# Substitutions in a minibinder against a phosphate ABC transporter substrate-binding protein

The target was the phosphate ABC transporter substrate-binding protein from Alteromonadaceae.

Target sequence: MNLTLTLALLMSSQPAKASDEIIVVANLAEPAGTMQKHEVRNLFMGGASSGLEPVTLVPGAQTRLIFNARIVGLTESRIQSYWAQMRFSGRNKAPVQVQSVDAMMEYLLENQGSVGYLPADVTLPETLTVLYTSG

Starting binder sequence: MSEAQRRDERLFRALFEILGILDDHEELLPPDLREELRSFAVRLQDVAAIPSVSEEEVREAIRRARRAVEEAKRQ

Co-folded model of the target and the binder:
């Protein structure tokens, strides 16, 4: 038994691995600084005018569940109620929804000014910018 | 738009303010006020509880929280 194998086994049993970490990612013409969590929340819930287009996964997607819990801080039910109310009043428009992580990646690459989210363990093209990382 | 809808929108924005204060300044708040804000955040996320939430109490709690943050920053 070599020391490297034993250490790797111990280390792998300790880390909270990133399959449930989220990155918030944008297609920007120019690099931008990072955002705080409340700025991400406001962007995705239409709390302020911005030049950015938020994009979400469809309800039921695991990555959406994690994003809502860790970053937005609202239940799916509360989010849906909010957008139903906004749609009725004509005030704010709910984000575009895409069907999968792959579709999110495609949408972000094809649409400058878009902001979405992805599992932190994806391979990210150099043209996309990370604005926020959930720990 | 009805008054009930306008009230719901105001309380939803108040929820965002509370979450932002807790995200950015939680450690600067007195413990009792921190827990009061957390309690309002939980209640404002419960659609069934929203009609029973006092808008005035929420607004006052937010005002006190912002004052506490400003005072803590001066020290």
């Amino acid at each position: 038994m070599n020391l490297t194998l034993t250490l790797a086994l111990l280390m792998s049993s300790q880390p909270a691995k990133a399959s449930d970490e989220i990155i918030v990612v944008a297609n920007l013409a120019e690099p931008a600084g990072t955002m705080q969590k409340h700025e991400v929340r406001n962007l995705f819930m239409g709390g302020a005018s911005s030049g950015l287009e938020p994009v979400t996964l469809v309800p039921g997607a695991q990555t959406r569940l994690i994003f809502n819990a860790r970053i937005v801080g609202l239940t799916e039910s509360r989010i849906q109620s909010y957008w139903a109310q906004m749609r009725f009043s004509g005030r704010n428009k709910a984000p575009v929804q895409v069907q999968s992580v792959d579709a999110m990646m495609e949408y972000l690459l094809e649409n400058q000014g878009s902001v979405g989210y992805l599992p932190a363990d994806v391979t990210l093209p150099e043209t996309l910018t990370v604005l926020y990382t959930s720990g | 738009m009805s008054e009930a809808q306008r009230r719901d929108e105001r309380l939803f924005r108040a929820l965002f303010e509370i979450l932002g204060i807790l995200d950015d300044h939680e450690e600067l708040l007195p413990p009792d006020l921190r827990e009061e804000l957390r309690s309002f955040a939980v209640r404002l996320q419960d659609v069934a509880a929203i009609p029973s939430v006092s808008e005035e109490e929420v607004r006052e709690a937010i005002r006190r929280a912002r004052r506490a943050v400003e005072e803590a920053k001066r020290q």

All structures and binding outcomes below were computed, and none rests on an experimental measurement.

## 1. Mutant L44G

With L44G in the binder, the complex was predicted to be about as stable as before. Leu44, in binder helix 2, hydrogen-bonded to target Arg78 through its backbone. Glycine preserved that bond, which probably explained why the side chain was dispensable. The starting design remained the best so far, hereafter the incumbent.

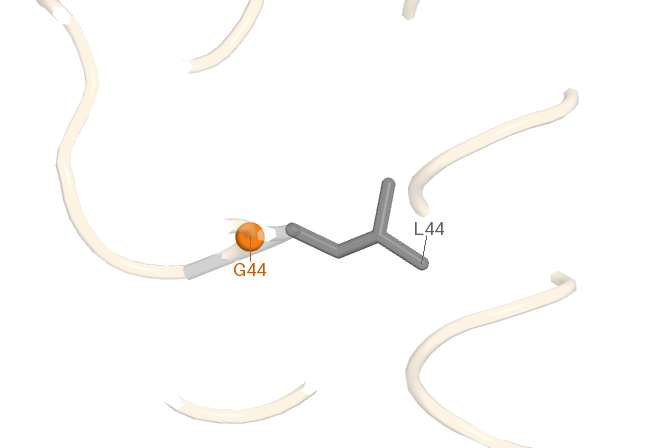
The L44G site, with the old side chain in gray and the new residue in orange; target residues, blue in close-ups, were too distant to be drawn here. In every panel, a dashed line is a polar contact in that particular model; the discussion ignores those that don't recur across predictions.

## 2. Mutant Q5M

The binder carrying Q5M was expected to bind about as strongly as the incumbent. Gln5, in helix 1, only grazed target Phe88, whereas methionine rested against it, and binder Ile50 also met target Arg78. The added packing brought no evident advantage, and the substitution was not retained.

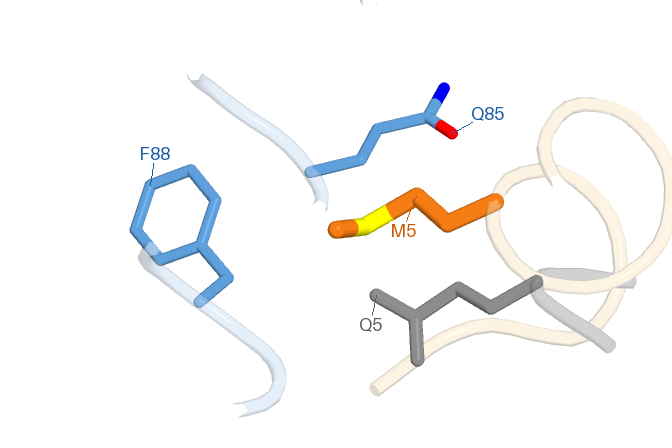
Q5M beside target Gln85 and Phe88.

## 3. Mutant D23G

D23G lowered predicted binding relative to the incumbent. Asp23, in binder helix 1, had lain against target Lys37 and formed salt bridges with Lys37 and Arg41. The mutant could not be placed reliably on the target, so its contacts were unknown, but losing the carboxylate that faced this basic patch was a plausible cause. Asp23 was kept.

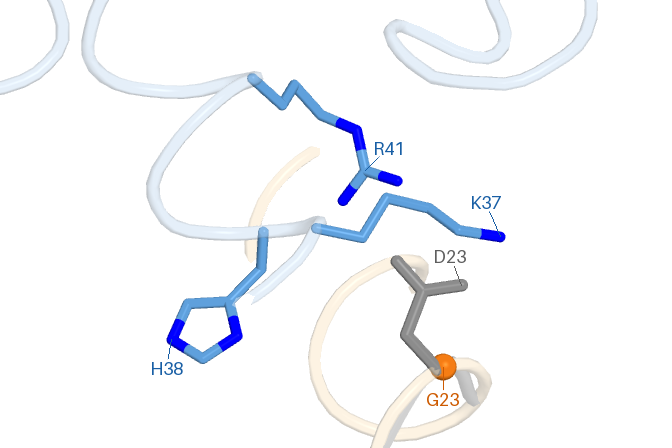
The D23G mutant superimposed on the incumbent's pose, with target Lys37, His38 and Arg41.

## 4. Mutant R13S

When the binder acquired R13S, the modelled stability of the complex was essentially unchanged. Neither arginine nor serine at this helix 1 position made a persistent target contact in this background, consistent with the neutral result. The incumbent stood.

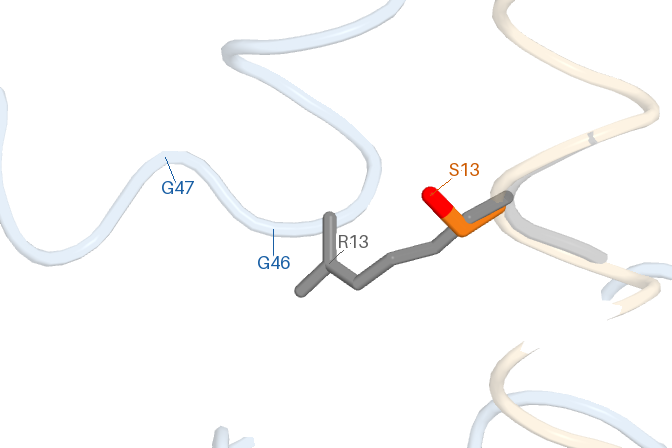
R13S with target Gly46 and Gly47.

## 5. Mutant F16L

With F16L, the binder was predicted to bind far more strongly. Phe16, in helix 1, had contacted target Arg41, Met45 and Leu74, and leucine kept only Arg41 and Met45. Meanwhile, binder Arg13 gained hydrogen bonds to target Tyr82 and the Met45 backbone. The smaller side chain may have let the helix settle into a better fit than the aromatic ring allowed. This mutant became the incumbent.

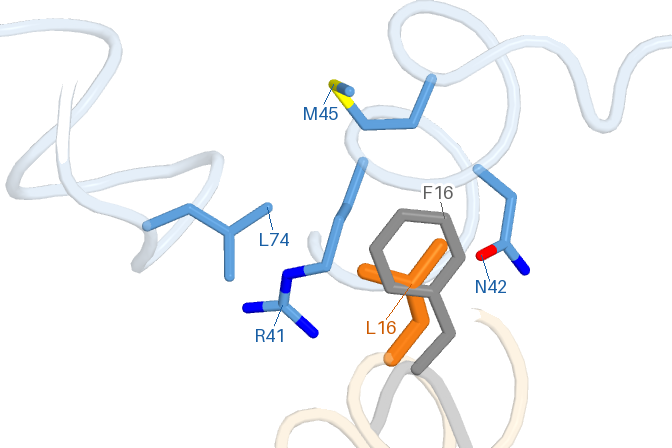
F16L among target Arg41, Asn42, Met45 and Leu74.

## 6. Mutant L44F

L44F brought computed binding below that of the F16L incumbent. The backbone hydrogen bond to target Arg78 persisted, and binder Gln45 gained a contact with target Thr75. These contacts did not explain the decline. Leu44 was retained.

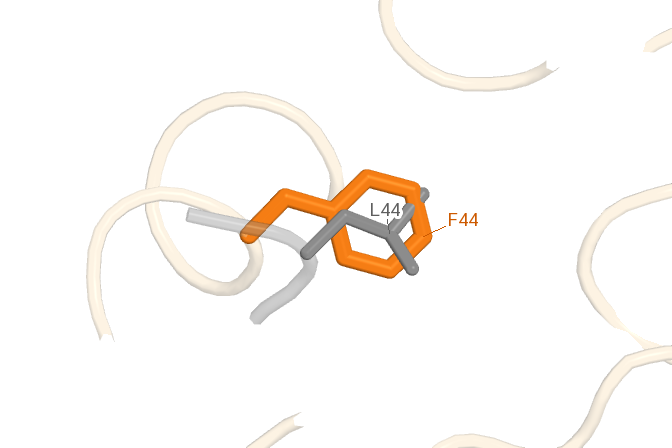
The L44F site, with no target residue near enough to be shown.

## 7. Mutant L16I

With L16I in the binder, the predicted complex was less stable. Leu16 reached both Arg41 and Met45 of the target, but isoleucine reached only Arg41. Because the two residues are isomers, shape was the likely cause: branching nearer the backbone appeared to cost the hydrophobic contact with methionine. Leucine stayed.

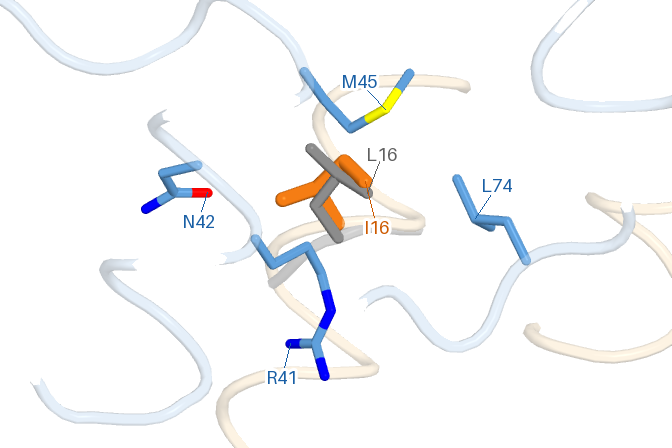
L16I among target Arg41, Asn42, Met45 and Leu74.

## 8. Mutant Q45S

The Q45S binder was expected to hold the target less strongly. Gln45, in helix 2, had hydrogen-bonded to the backbone of target Gly73 and Thr75 while lying against Leu74. Serine merely brushed target Leu74 and Arg78, and was probably too short to bond with this loop. The substitution was discarded.

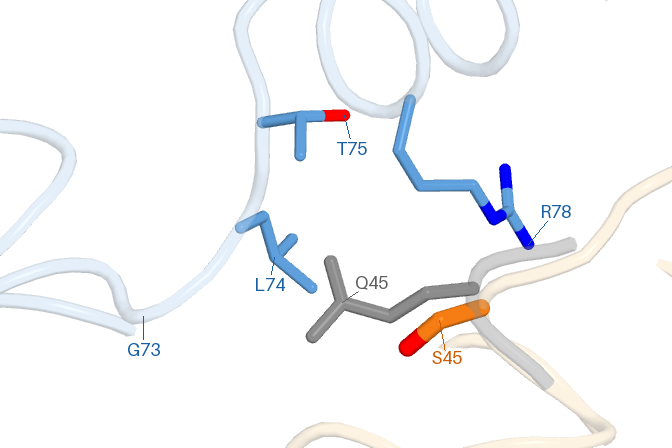
Q45S facing target Gly73, Leu74, Thr75 and Arg78.

## 9. Mutant E9W

E9W sent predicted binding far below the incumbent's. Glu9, in binder helix 1, had contacted target Met86 and formed a salt bridge with Arg91. Tryptophan lay against target Tyr82 and Met86 but could not replace the charge pair, and binder Arg13 lost its hydrogen bonds to the target. The added aromatic surface apparently compensated poorly for these polar interactions. Glu9 was kept.

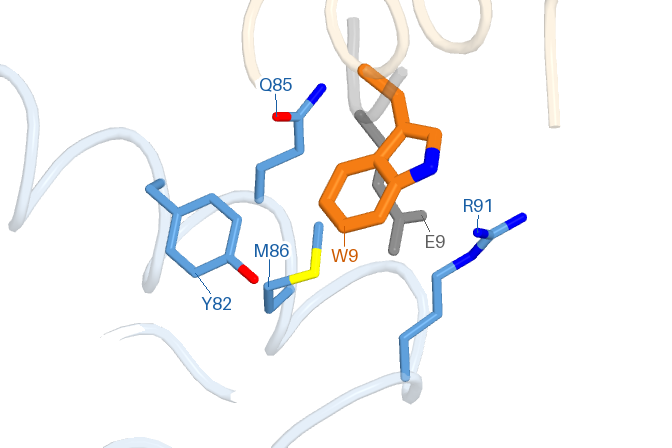
E9W with target Tyr82, Gln85, Met86 and Arg91.

## 10. Mutant L19F

Introducing L19F made the modelled complex less stable. Like leucine, phenylalanine at this helix 1 position contacted target Arg41, Gly73 and Leu74. However, binder Leu15 lost its contact with Leu74, and binder Gln45 lost its hydrogen bonds to the target loop backbone. The larger ring may have displaced its neighbours from that loop. The incumbent was unchanged.

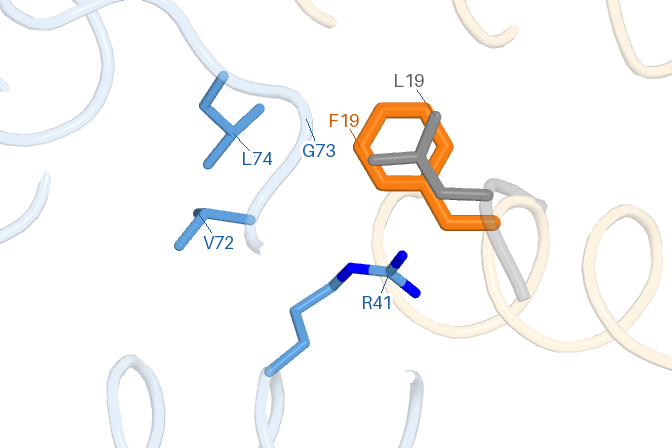
L19F beside target Arg41, Val72, Gly73 and Leu74.

## 11. Mutant D23Y

The binder bearing D23Y was predicted to bind far less strongly. No dependable bound arrangement emerged for the mutant. Like glycine, tyrosine lacked the charge needed for salt bridges with target Lys37 and Arg41, and its bulk may have added a further penalty. The substitution was not carried forward.

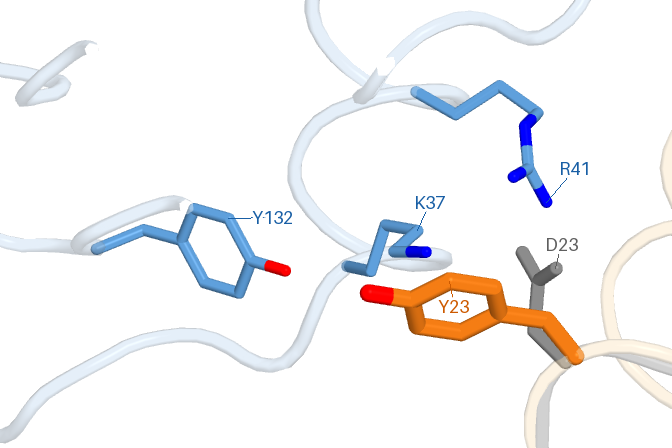
The D23Y mutant overlaid on the incumbent's pose, with target Lys37, Arg41 and Tyr132.

## 12. Mutant G20I

G20I reduced computed binding sharply relative to the incumbent. Gly20, in binder helix 1, had made only glancing contact with target His38 and Arg41, and the mutant's position on the target was uncertain. Glycine possibly permitted a close approach that a branched side chain obstructed. Gly20 remained.

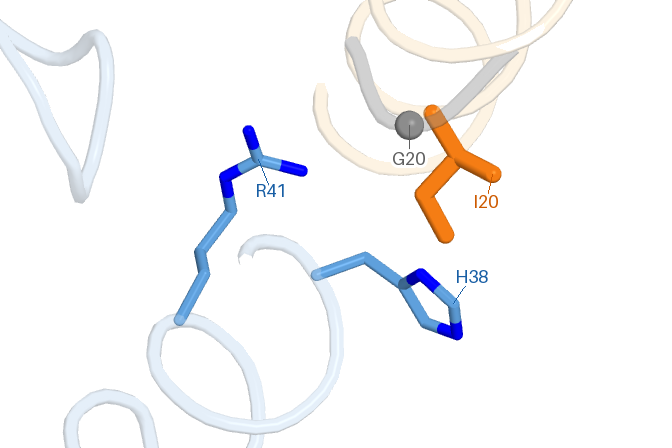
G20I near target His38 and Arg41.

## 13. Mutant Q45D

Once the binder acquired Q45D, the complex was predicted to be more stable. Aspartate gave up the hydrogen bond to target Gly73 but kept the Leu74 contact and the bond to the Thr75 backbone. It added a hydrogen bond to the Thr75 side chain and packing against Thr75 and Arg78. Elsewhere, binder Ile50 met target Arg78, while binder Arg13 lost its bond to the target Met45 backbone. A compact carboxylate probably suited the threonine's hydrogen-bond donors and the nearby positive charge better than glutamine or serine did. The F16L/Q45D mutant became the incumbent.

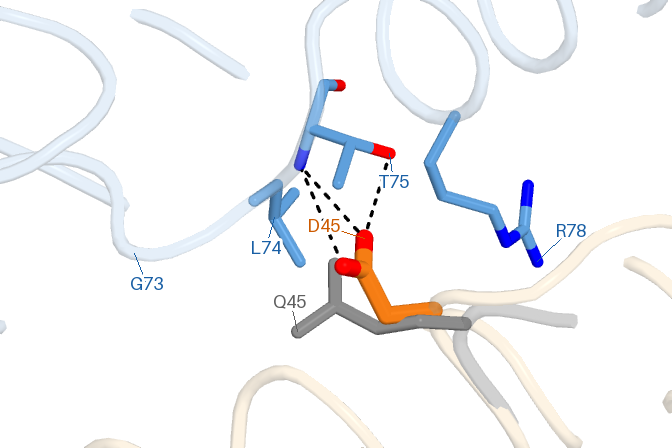
Q45D facing target Gly73, Leu74, Thr75 and Arg78.

## 14. Mutant L19Y

With L19Y, the binder was expected to bind much more weakly than the F16L/Q45D incumbent. Tyrosine preserved leucine's contacts with target Arg41 and Leu74, and also touched Gly73 and hydrogen-bonded to its backbone. Binder Arg13 regained its bond to target Met45. These gains did not account for the outcome, although an aromatic ring may again have fitted poorly. Leu19 was kept.

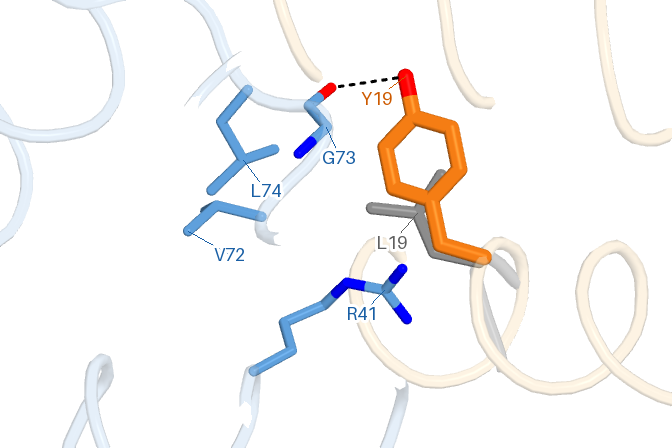
L19Y beside target Arg41, Val72, Gly73 and Leu74.

## 15. Mutant L19I

L19I caused a large fall in predicted binding against the incumbent. Isoleucine contacted target Gly73 as well as Arg41 and Leu74, and binder Arg13 again bonded to the target Met45 backbone. However, Val47 and Ile50 in binder helix 3 both lost contact with target Arg78. Together with the aromatic mutants, this suggested that leucine's particular shape helped seat the binder. The substitution was rejected.

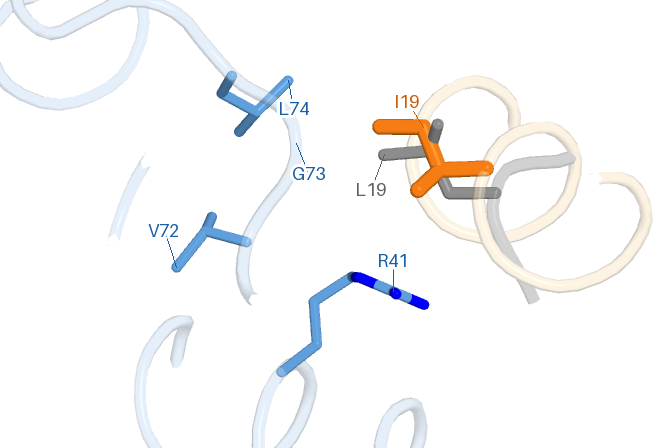
L19I beside target Arg41, Val72, Gly73 and Leu74.

## 16. Mutant D8S

With D8S in the binder, the computed complex was about as stable as before. Asp8, in helix 1, made only marginal contact with target Arg78 and Gln85, whereas serine hydrogen-bonded to Gln85. That bond conferred no clear benefit, and the incumbent was retained.

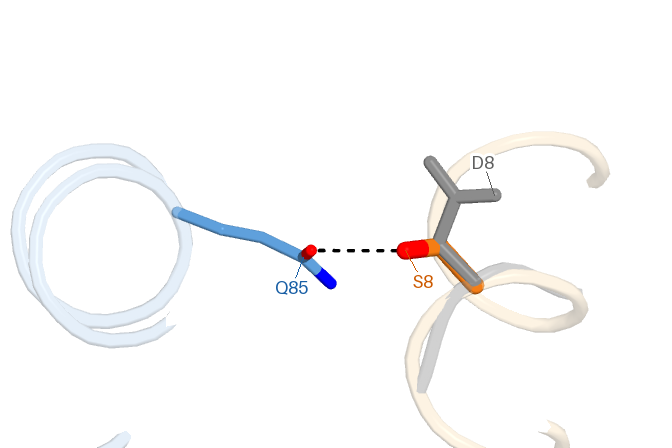
D8S next to target Gln85.

## Final design and interface preferences

The best design overall was F16L/Q45D. It was predicted to bind far better than the starting design, and its interface was modelled with confidence.

Final binder sequence: MSEAQRRDERLFRALLEILGILDDHEELLPPDLREELRSFAVRLDDVAAIPSVSEEEVREAIRRARRAVEEAKRQ

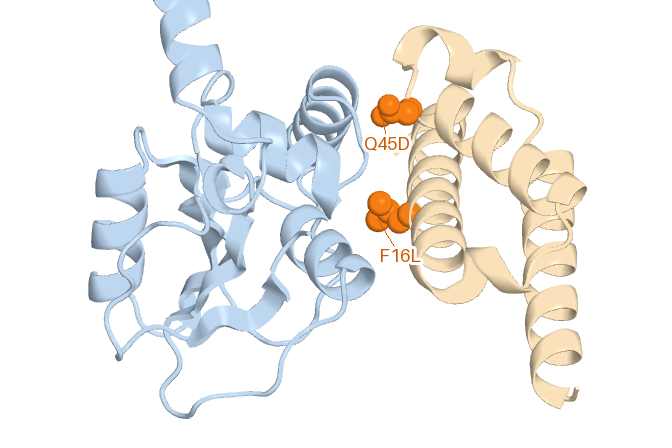
The final complex, with the target in pale blue, the binder in pale orange and the F16L/Q45D side chains as orange spheres.

The predictions favored a closely fitted hydrophobic face on binder helix 1. Phe12 lay against target Met45, Leu74, Arg78 and Tyr82, while binder Leu15, Leu16 and Leu19 together covered target Arg41, Met45 and Leu74. Positions 12 and 15 were not varied. At positions 16 and 19, leucine outperformed both isoleucine and the aromatic residues examined.

Around this face, the models favored acidic binder residues: Glu9 opposite target Arg91, Asp23 opposite target Lys37 and Arg41, and Asp45 at target Thr75. Binder Asp24, also unvaried, hydrogen-bonded to target His38, and the binder's Leu44 backbone, Val47 and Ile50 engaged target Arg78.

The predictions argued against removing the charge at binder position 9 or 23, placing a bulky residue such as isoleucine at 20, or using phenylalanine at 44 or serine at 45. Q5M, D8S, L44G and R13S were tolerated, although R13S was examined only before Arg13 had formed bonds to the target. Overall, matched charge and side-chain shape appeared to be better guides to predicted binding than added contacts alone.